# Swapping side chains on a minibinder for Wolbachia guanylate kinase

A phenylalanine projects from a surface helix of guanylate kinase from Wolbachia sp. subsp. Brugia malayi, and the second helix of a 94-residue minibinder lies across its ring. All structures and binding effects here are computed with a model rather than measured.

Target: MAVENEGVLLVLSSPSGAGKTTILERLLERSTNLVRSVSMTTRKPRPGEINGKDYFFVTKKEFHELCEAGQMLEYARVFENFYGIPKSFIEQNLSSGISVLLSIDWQGAFHLFELMREKVISVFILPPSMEELRLRLQKRNSDSASEIEHRLAEAQKEMSKRDKYDYVVINDDIDKSVEEISSILDKERLKRSGV

Starting binder: MKEYKEFKFDKSKSLREYLKKYDLDPKDESDMLAIMFISLLLAADNDKSREAIAKIFARIAKREIKATKGKYREGAKYILKNAKDYINEERKKQ

Predicted starting complex, target first:
């Protein structure tokens, strides 16, 4: 097996409630040479959040300094807080032959497509249907009916962006989805290794 | 006062070599801050950027080690506590 091949950047996007988090965790457990990219944010950690797992929590000054040093790609602002992709972490792992898994929304994904398309393998994860998505959102039992309808409208908008992705995976069965995405990753690694 | 071992950064080393040298596991969240620091140093294309990264991570490390009471693994703690040594070494090259 050739060892000097670059890793690939596996980008996963999905509407909320499609099971992306579980798929991500299962992919990391199964795959060798695959690590998670952890985004940076200026918001303060919530109780129970661990620096380096959920996010790298930095100050606004630190965030901007990393951006100016070419280490960070800002991809979102939510209220007063910034979110960034650690561009240099991704590039360093890829150049070391370590593939990187990044869970990000379509806005961040589109930025990555513009900046490093050749290194990206993108997968949009769909729920089996809008009805199934509604049922999953209702089970959370924390949202009003009107908020659930709002989330569904936002999900529809997000799903309309799937045409820009390399692959679309319908998540009806978690195990099958993980198998399908693992197969995509394996195939793309081989294609890019020149085997 | 504890004397820190000089952190000798070598751009020609791979991330994997650093992971092995310091017993860092990229799937262990308690190692991720140190792995991020090394990754950023390796990826930087000039010494000014590396100095900026080292200053930033020295501040982050000081804050996080205090907050967690040293819950990082030994390799990660060593790297994070010695972020300043990289800054000092780079200034000697001027």
């Amino acid at each position: 097996m050739a060892v000097e091949n670059e890793g690939v950047l596996l980008v996963l996007s999905s509407p909320s409630g499609a099971g992306k988090t579980t798929i991500l965790e299962r992919l990391l457990e199964r795959s060798t040479n695959l690590v998670r990219s952890v985004s940076m944010t200026t918001r303060k950690p919530r109780p129970g959040e661990i620096n380096g797992k959920d996010y790298f929590f930095v100050t606004k000054k630190e965030f901007h300094e990393l951006c100016e040093a070419g280490q960070m790609l800002e991809y979102a602002r939510v209220f007063e807080n910034f979110y960034g992709i650690p561009k240099s972490f991704i590039e360093q792992n890829l150049s070391s032959g370590i593939s990187v898994l990044l869970s990000i929304d379509w806005q961040g994904a589109f930025h990555l497509f513009e900046l490093m398309r050749e290194k990206v393998i993108s997968v949009f994860i769909l729920p089996p249907s809008m009805e199934e998505l509604r049922l999953r959102l209702q089970k959370r039992n924390s949202d009003s009916a009107s908020e659930i309808e709002h989330r569904l409208a936002e999900a529809q908008k997000e799903m309309s962006k799937r045409d820009k992705y390399d692959y679309v995976v319908i998540n009806d069965d978690i195990d099958k989805s993980v198998e399908e995405i693992s197969s995509i990753l394996d195939k793309e690694r081989l294609k890019r290794s020149g085997v | 006062m504890k004397e820190y071992k000089e952190f000798k950064f070598d751009k020609s080393k791979s991330l994997r070599e650093y992971l092995k040298k310091y017993d860092l596991d990229p799937k262990d969240e308690s190692d991720m801050l140190a792995i991020m620091f090394i990754s950023l140093l390796l990826a930087a294309d000039n010494d000014k950027s590396r100095e900026a990264i080292a200053k930033i991570f020295a501040r982050i490390a000081k804050r996080e080690i205090k907050a967690t009471k040293g819950k990082y693994r030994e390799g990660a703690k060593y790297i994070l506590k010695n972020a300043k040594d990289y800054i000092n070494e780079e200034r000697k090259k001027q």

That ring is target Phe89. With target Met40, Phe56 and Pro86, it forms a hydrophobic patch bordered by polar residues. Each candidate is built on the running best, initially the starting binder, and compared with it.

## R16K and M36A

Predicted affinity falls with R16K in helix 1 and M36A in helix 2. Beforehand, binder Arg16 hydrogen-bonds to target Asn33, and binder Met36 spans the hydrophobic patch. The altered binder cannot be placed reliably. Alanine probably leaves a cavity, but neither swap is tested alone.

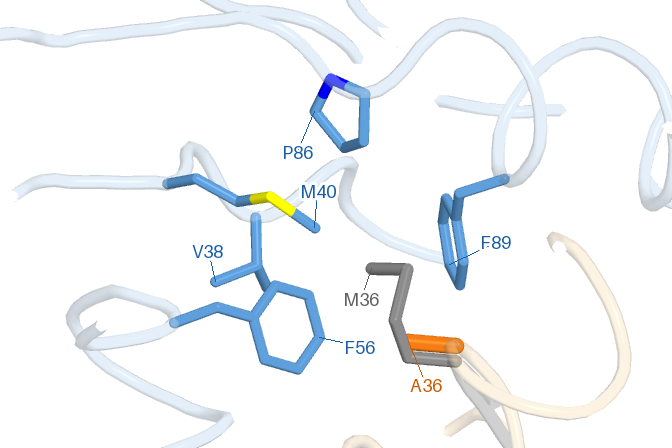
M36A near target Met40, Phe56, Pro86 and Phe89, with the old side chain gray, the new one orange and target residues blue. Only one of the repeated predictions is pictured each time, with dashes for its possible hydrogen bonds; the description keeps to bonds found in a majority of the models.

## R59N

R59N, in helix 3, is predicted to be tolerated but is not kept. Binder Arg59 forms a salt bridge with target Glu65, whereas the shorter, neutral asparagine only grazes target Glu62. That bridge apparently contributes little.

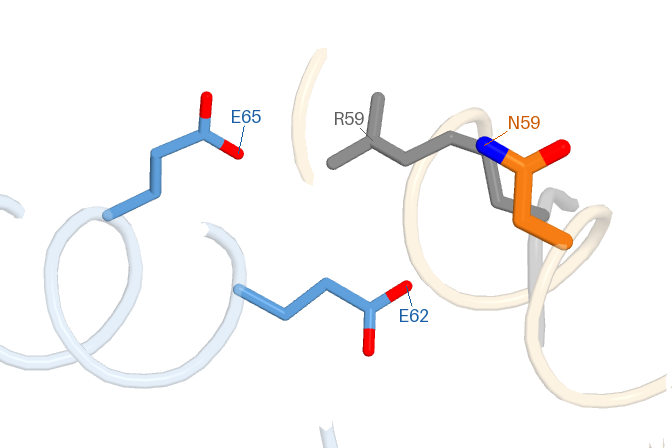
R59N near target Glu62 and Glu65.

## L40F

With L40F in helix 2, the candidate ranks higher and becomes the running best. Leucine touches target Gln71 and Ser88; phenylalanine also reaches target Met40, Leu66 and Pro86. The larger ring plausibly helps by covering more nonpolar surface. Binder Arg59 also gains a salt bridge with target Glu62.

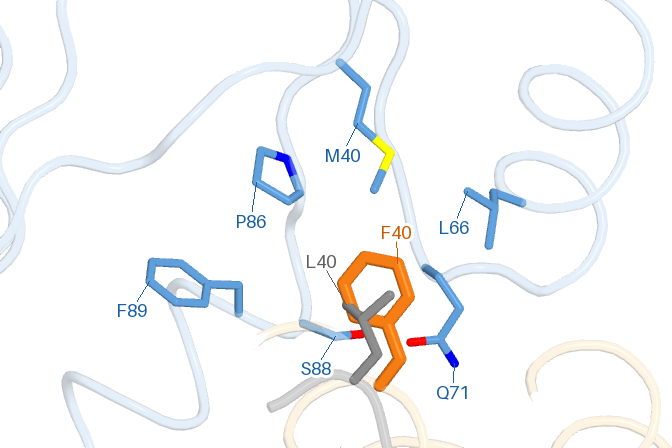
L40F among target Met40, Leu66, Gln71, Pro86 and Ser88.

## I60V

I60V, in helix 3, is predicted to impair binding. Both side chains merely brush target Val58 and Glu62, so local contacts explain little. The cost may be indirect, since binder Met36 loses target Met40 and binder Ser39 loses target Phe89.

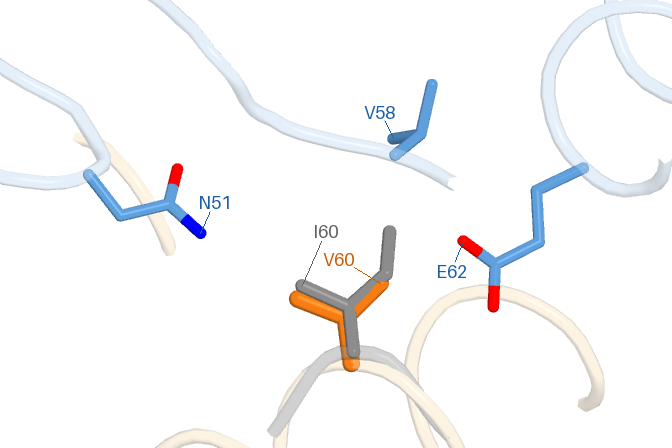
I60V beside target Asn51, Val58 and Glu62.

## M32W

The helix 2 swap M32W ranks lower. Flexible methionine fits against target Gly52, Phe56 and Phe89, while tryptophan meets target Arg36 and Val38 instead. Its bulk may disturb its neighbours, as binder Ile35 also leaves target Phe89.

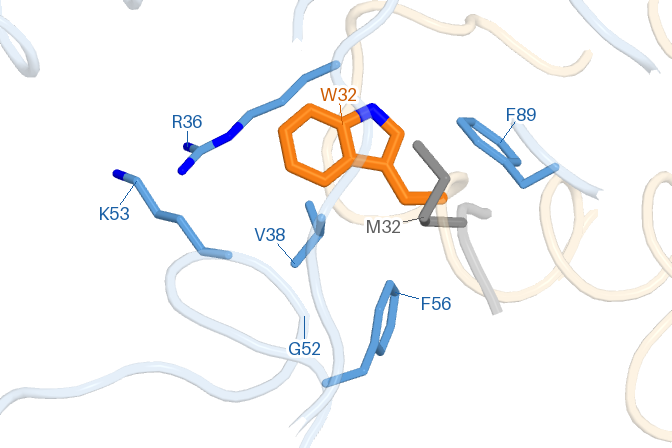
M32W with target Arg36, Val38, Phe56 and Phe89.

## F40L and I56V

Together, F40L and I56V are predicted to be damaging. Leucine trades the ring's broad contacts for target Phe89 alone. In helix 3, valine retains isoleucine's partners, target Glu62 and Leu66, and adds Glu65. Reduced packing at binder position 40 is one possible cause, but the valine may also matter.

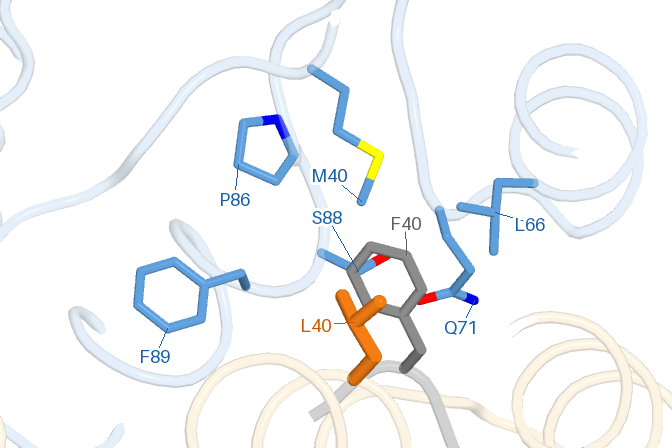
F40L among target Met40, Leu66, Pro86 and Phe89.

## M32V

M32V lowers predicted affinity. The short, branched valine holds on to target Phe56 but loses methionine's contacts with target Gly52 and Phe89. Valine also tends to suit helices less well, which could contribute.

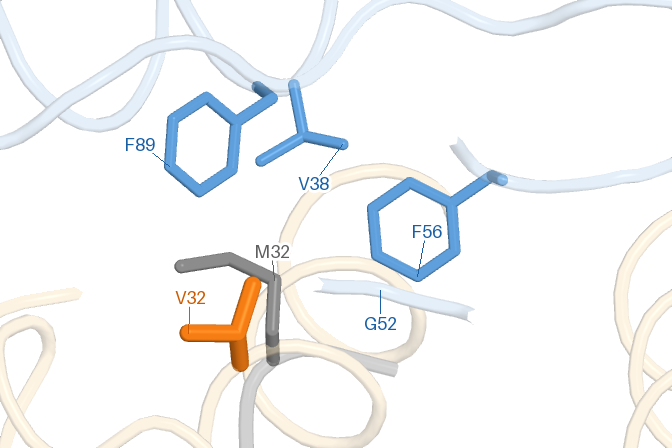
M32V near target Gly52, Phe56 and Phe89.

## A43G and Y72H

Predicted affinity rises with A43G and Y72H, and both carry forward. In helix 2, alanine rests on target Ser88, which glycine only skims. In helix 4, histidine meets target Ile50, where tyrosine has no lasting partner. The added contact may help, as may the room glycine leaves; the pair cannot separate these effects.

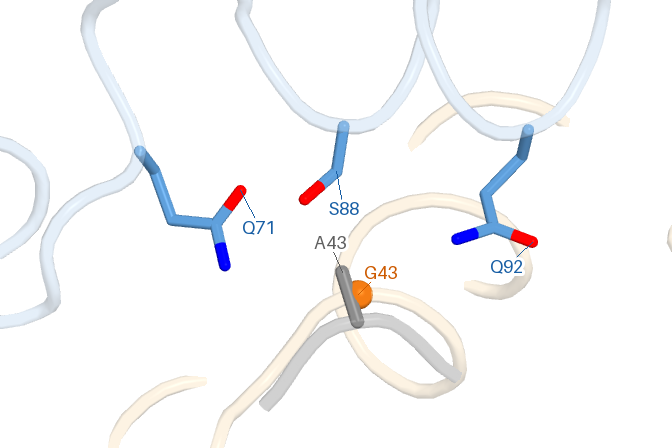
A43G beside target Gln71, Ser88 and Gln92.

## F40L and K84Q

Combining F40L with K84Q ranks slightly higher, giving a new running best. Leucine keeps only target Gln71 and Ser88 from the ring's contacts, and binder position 84, in helix 4, has no stable target contact before or after. The contacts do not explain the gain, but phenylalanine appears dispensable in this background.

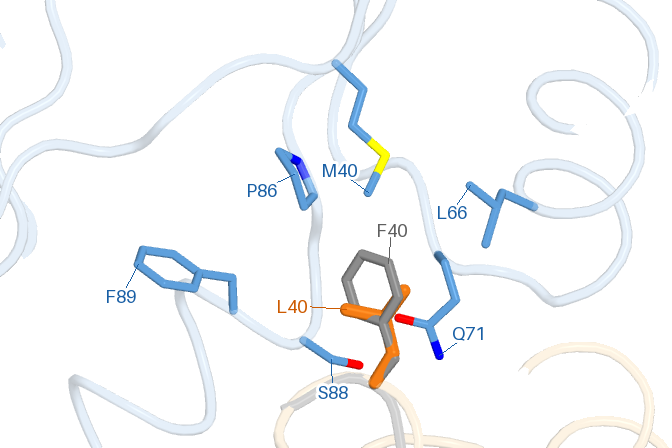
F40L with target Met40, Leu66, Gln71 and Ser88.

## R63Y

R63Y, in helix 3, is predicted to improve binding slightly and is kept. Arginine's salt bridge with target Glu62 gives way to tyrosine's faint contact with target Pro45 and Asn51. Binder Arg59 now lies against target Glu62 and hydrogen-bonds to the backbone of target Phe57, so the benefit may come through this neighbour.

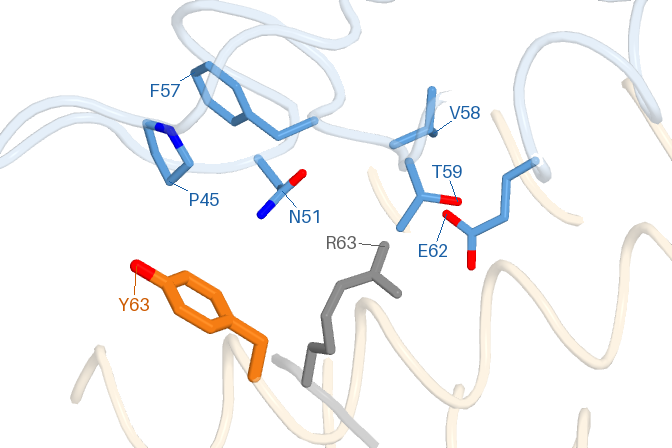
R63Y near target Pro45, Asn51, Phe57 and Glu62.

## R16H and K27H

Predicted affinity holds steady with R16H and K27H, and the running best stays. Binder His16 loses arginine's side-chain contacts with target Ser96 but keeps a hydrogen bond to it through its own backbone. In the binder's loop, Lys27 bonds to the target backbone at Leu28, Ser31 and Leu34; histidine does so at Ser31, Thr32 and Leu34, apparently a fair exchange.

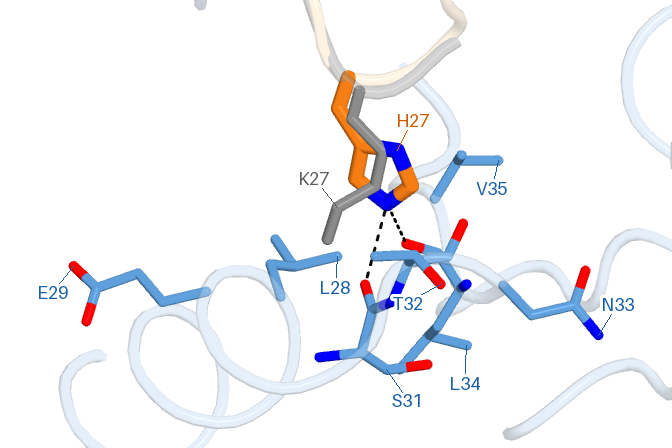
K27H alongside target Leu28, Ser31, Thr32 and Leu34.

## R16A and K27N

R16A with K27N ranks about the same and is not adopted. Binder Ala16 preserves the backbone bond to target Ser96, which needs no particular side chain. Binder Asn27 still touches target Thr32 but retains only lysine's bond to target Leu34. Neither positive charge seems essential.

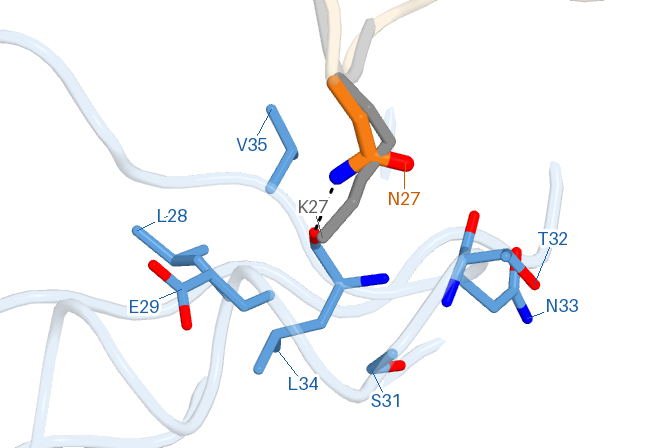
K27N alongside target Ser31, Thr32 and Leu34.

## M32R and I56V

The candidate carrying M32R and I56V ranks lower. Arginine hydrogen-bonds to the backbone of target Gly52 but gives up methionine's contacts with target Phe56 and Phe89. Valine keeps target Glu62 and Leu66. A charge beside the hydrophobic patch may be costly, although I56V could share the blame.

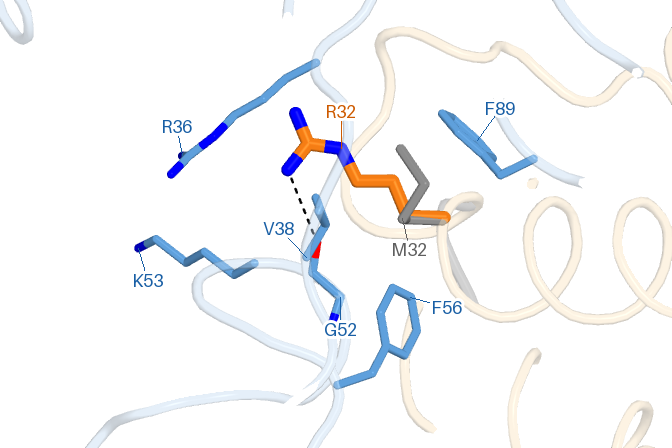
M32R near target Gly52, Phe56 and Phe89.

## S39Q and F57I

S39Q and F57I together are predicted to impair binding. In helix 2, glutamine keeps serine's partners, target Phe89 and Gln92, and adds Ser88. In helix 3, binder Phe57 leans on target Phe56, while isoleucine finds no consistent partner. Lost aromatic packing or crowding by glutamine could be responsible.

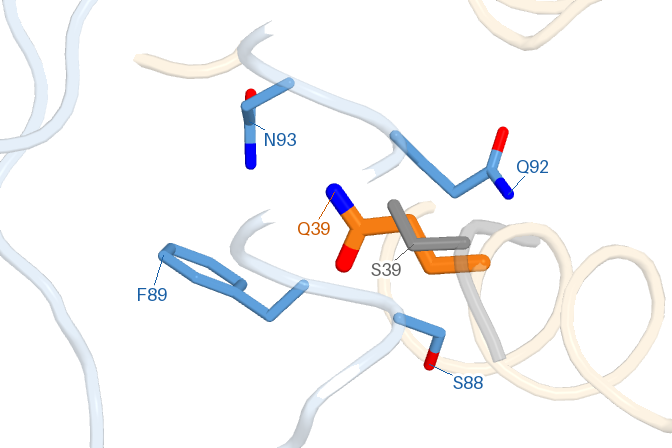
S39Q beside target Ser88, Phe89 and Gln92.

## M32Y

M32Y leaves predicted affinity essentially unchanged, and methionine stays. Tyrosine keeps target Gly52 and gains Val38, losing Phe56 and Phe89. Losing those aromatic partners therefore cannot by itself explain the lower-ranked swaps at this position.

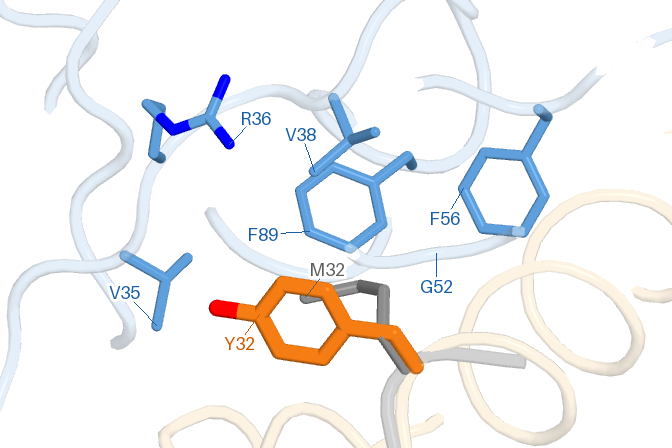
M32Y with target Val38, Gly52, Phe56 and Phe89.

## M32N and I53Y

M32N plus I53Y is predicted to be tolerated, without replacing the running best. Asparagine exchanges methionine's aromatic contacts for a hydrogen bond to the backbone of target Gly52. In helix 3, tyrosine keeps isoleucine's contact with target Gln71 and adds Leu66, possibly offsetting a loss.

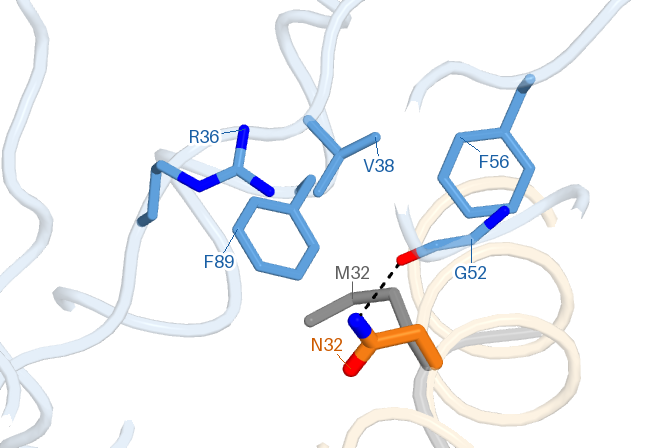
M32N near target Gly52, Phe56 and Phe89.

## A44S

The loop swap A44S ranks about level and is not retained. Alanine is just within reach of target Gln71 and Ser88, whereas serine hydrogen-bonds to Gln71. That bond may simply replace one made with water.

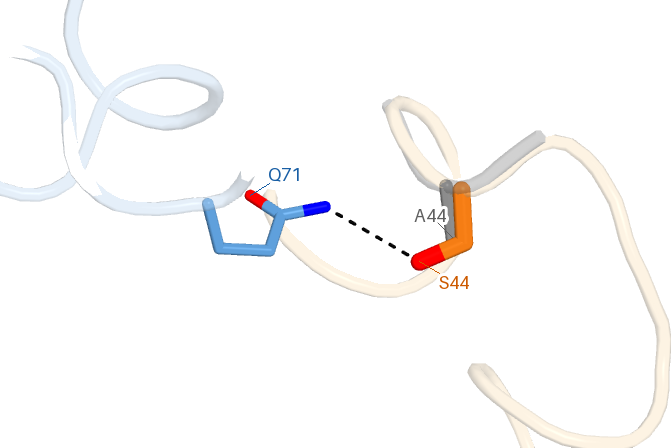
A44S beside target Gln71.

## The resulting design and its interface

The overall best carries A43G, R63Y, Y72H and K84Q, with leucine back at position 40. It ranks far higher than the start, and its interface is predicted with confidence.

Final binder: MKEYKEFKFDKSKSLREYLKKYDLDPKDESDMLAIMFISLLLGADNDKSREAIAKIFARIAKYEIKATKGKHREGAKYILKNAQDYINEERKKQ

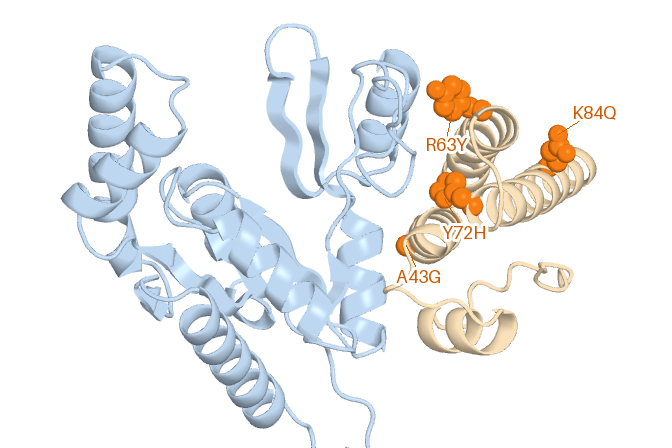
The final complex, with the target pale blue, the binder pale orange and side chains that differ from the start as orange spheres.

The predictions favor a nonpolar face on helix 2, with binder Met32, Leu33, Ile35 and Met36 covering the patch around target Phe56 and Phe89, supported by binder Phe57. Binder position 32 also accepts tyrosine, or asparagine alongside I53Y. Position 40 takes leucine or phenylalanine, with the ring preferred in the only isolated comparison.

Around the rim, they favor binder Ile60, slightly favor Tyr63, and support Gly43 paired with His72, which reaches target Ile50. Binder positions 16, 27 and 59 appear able to do without their charges. They argue against tryptophan or valine at binder position 32 and valine at 60. Ala36, Arg32, Val56 and the Gln39–Ile57 pair also warrant caution in the binder, though the evidence against them comes only from combined swaps.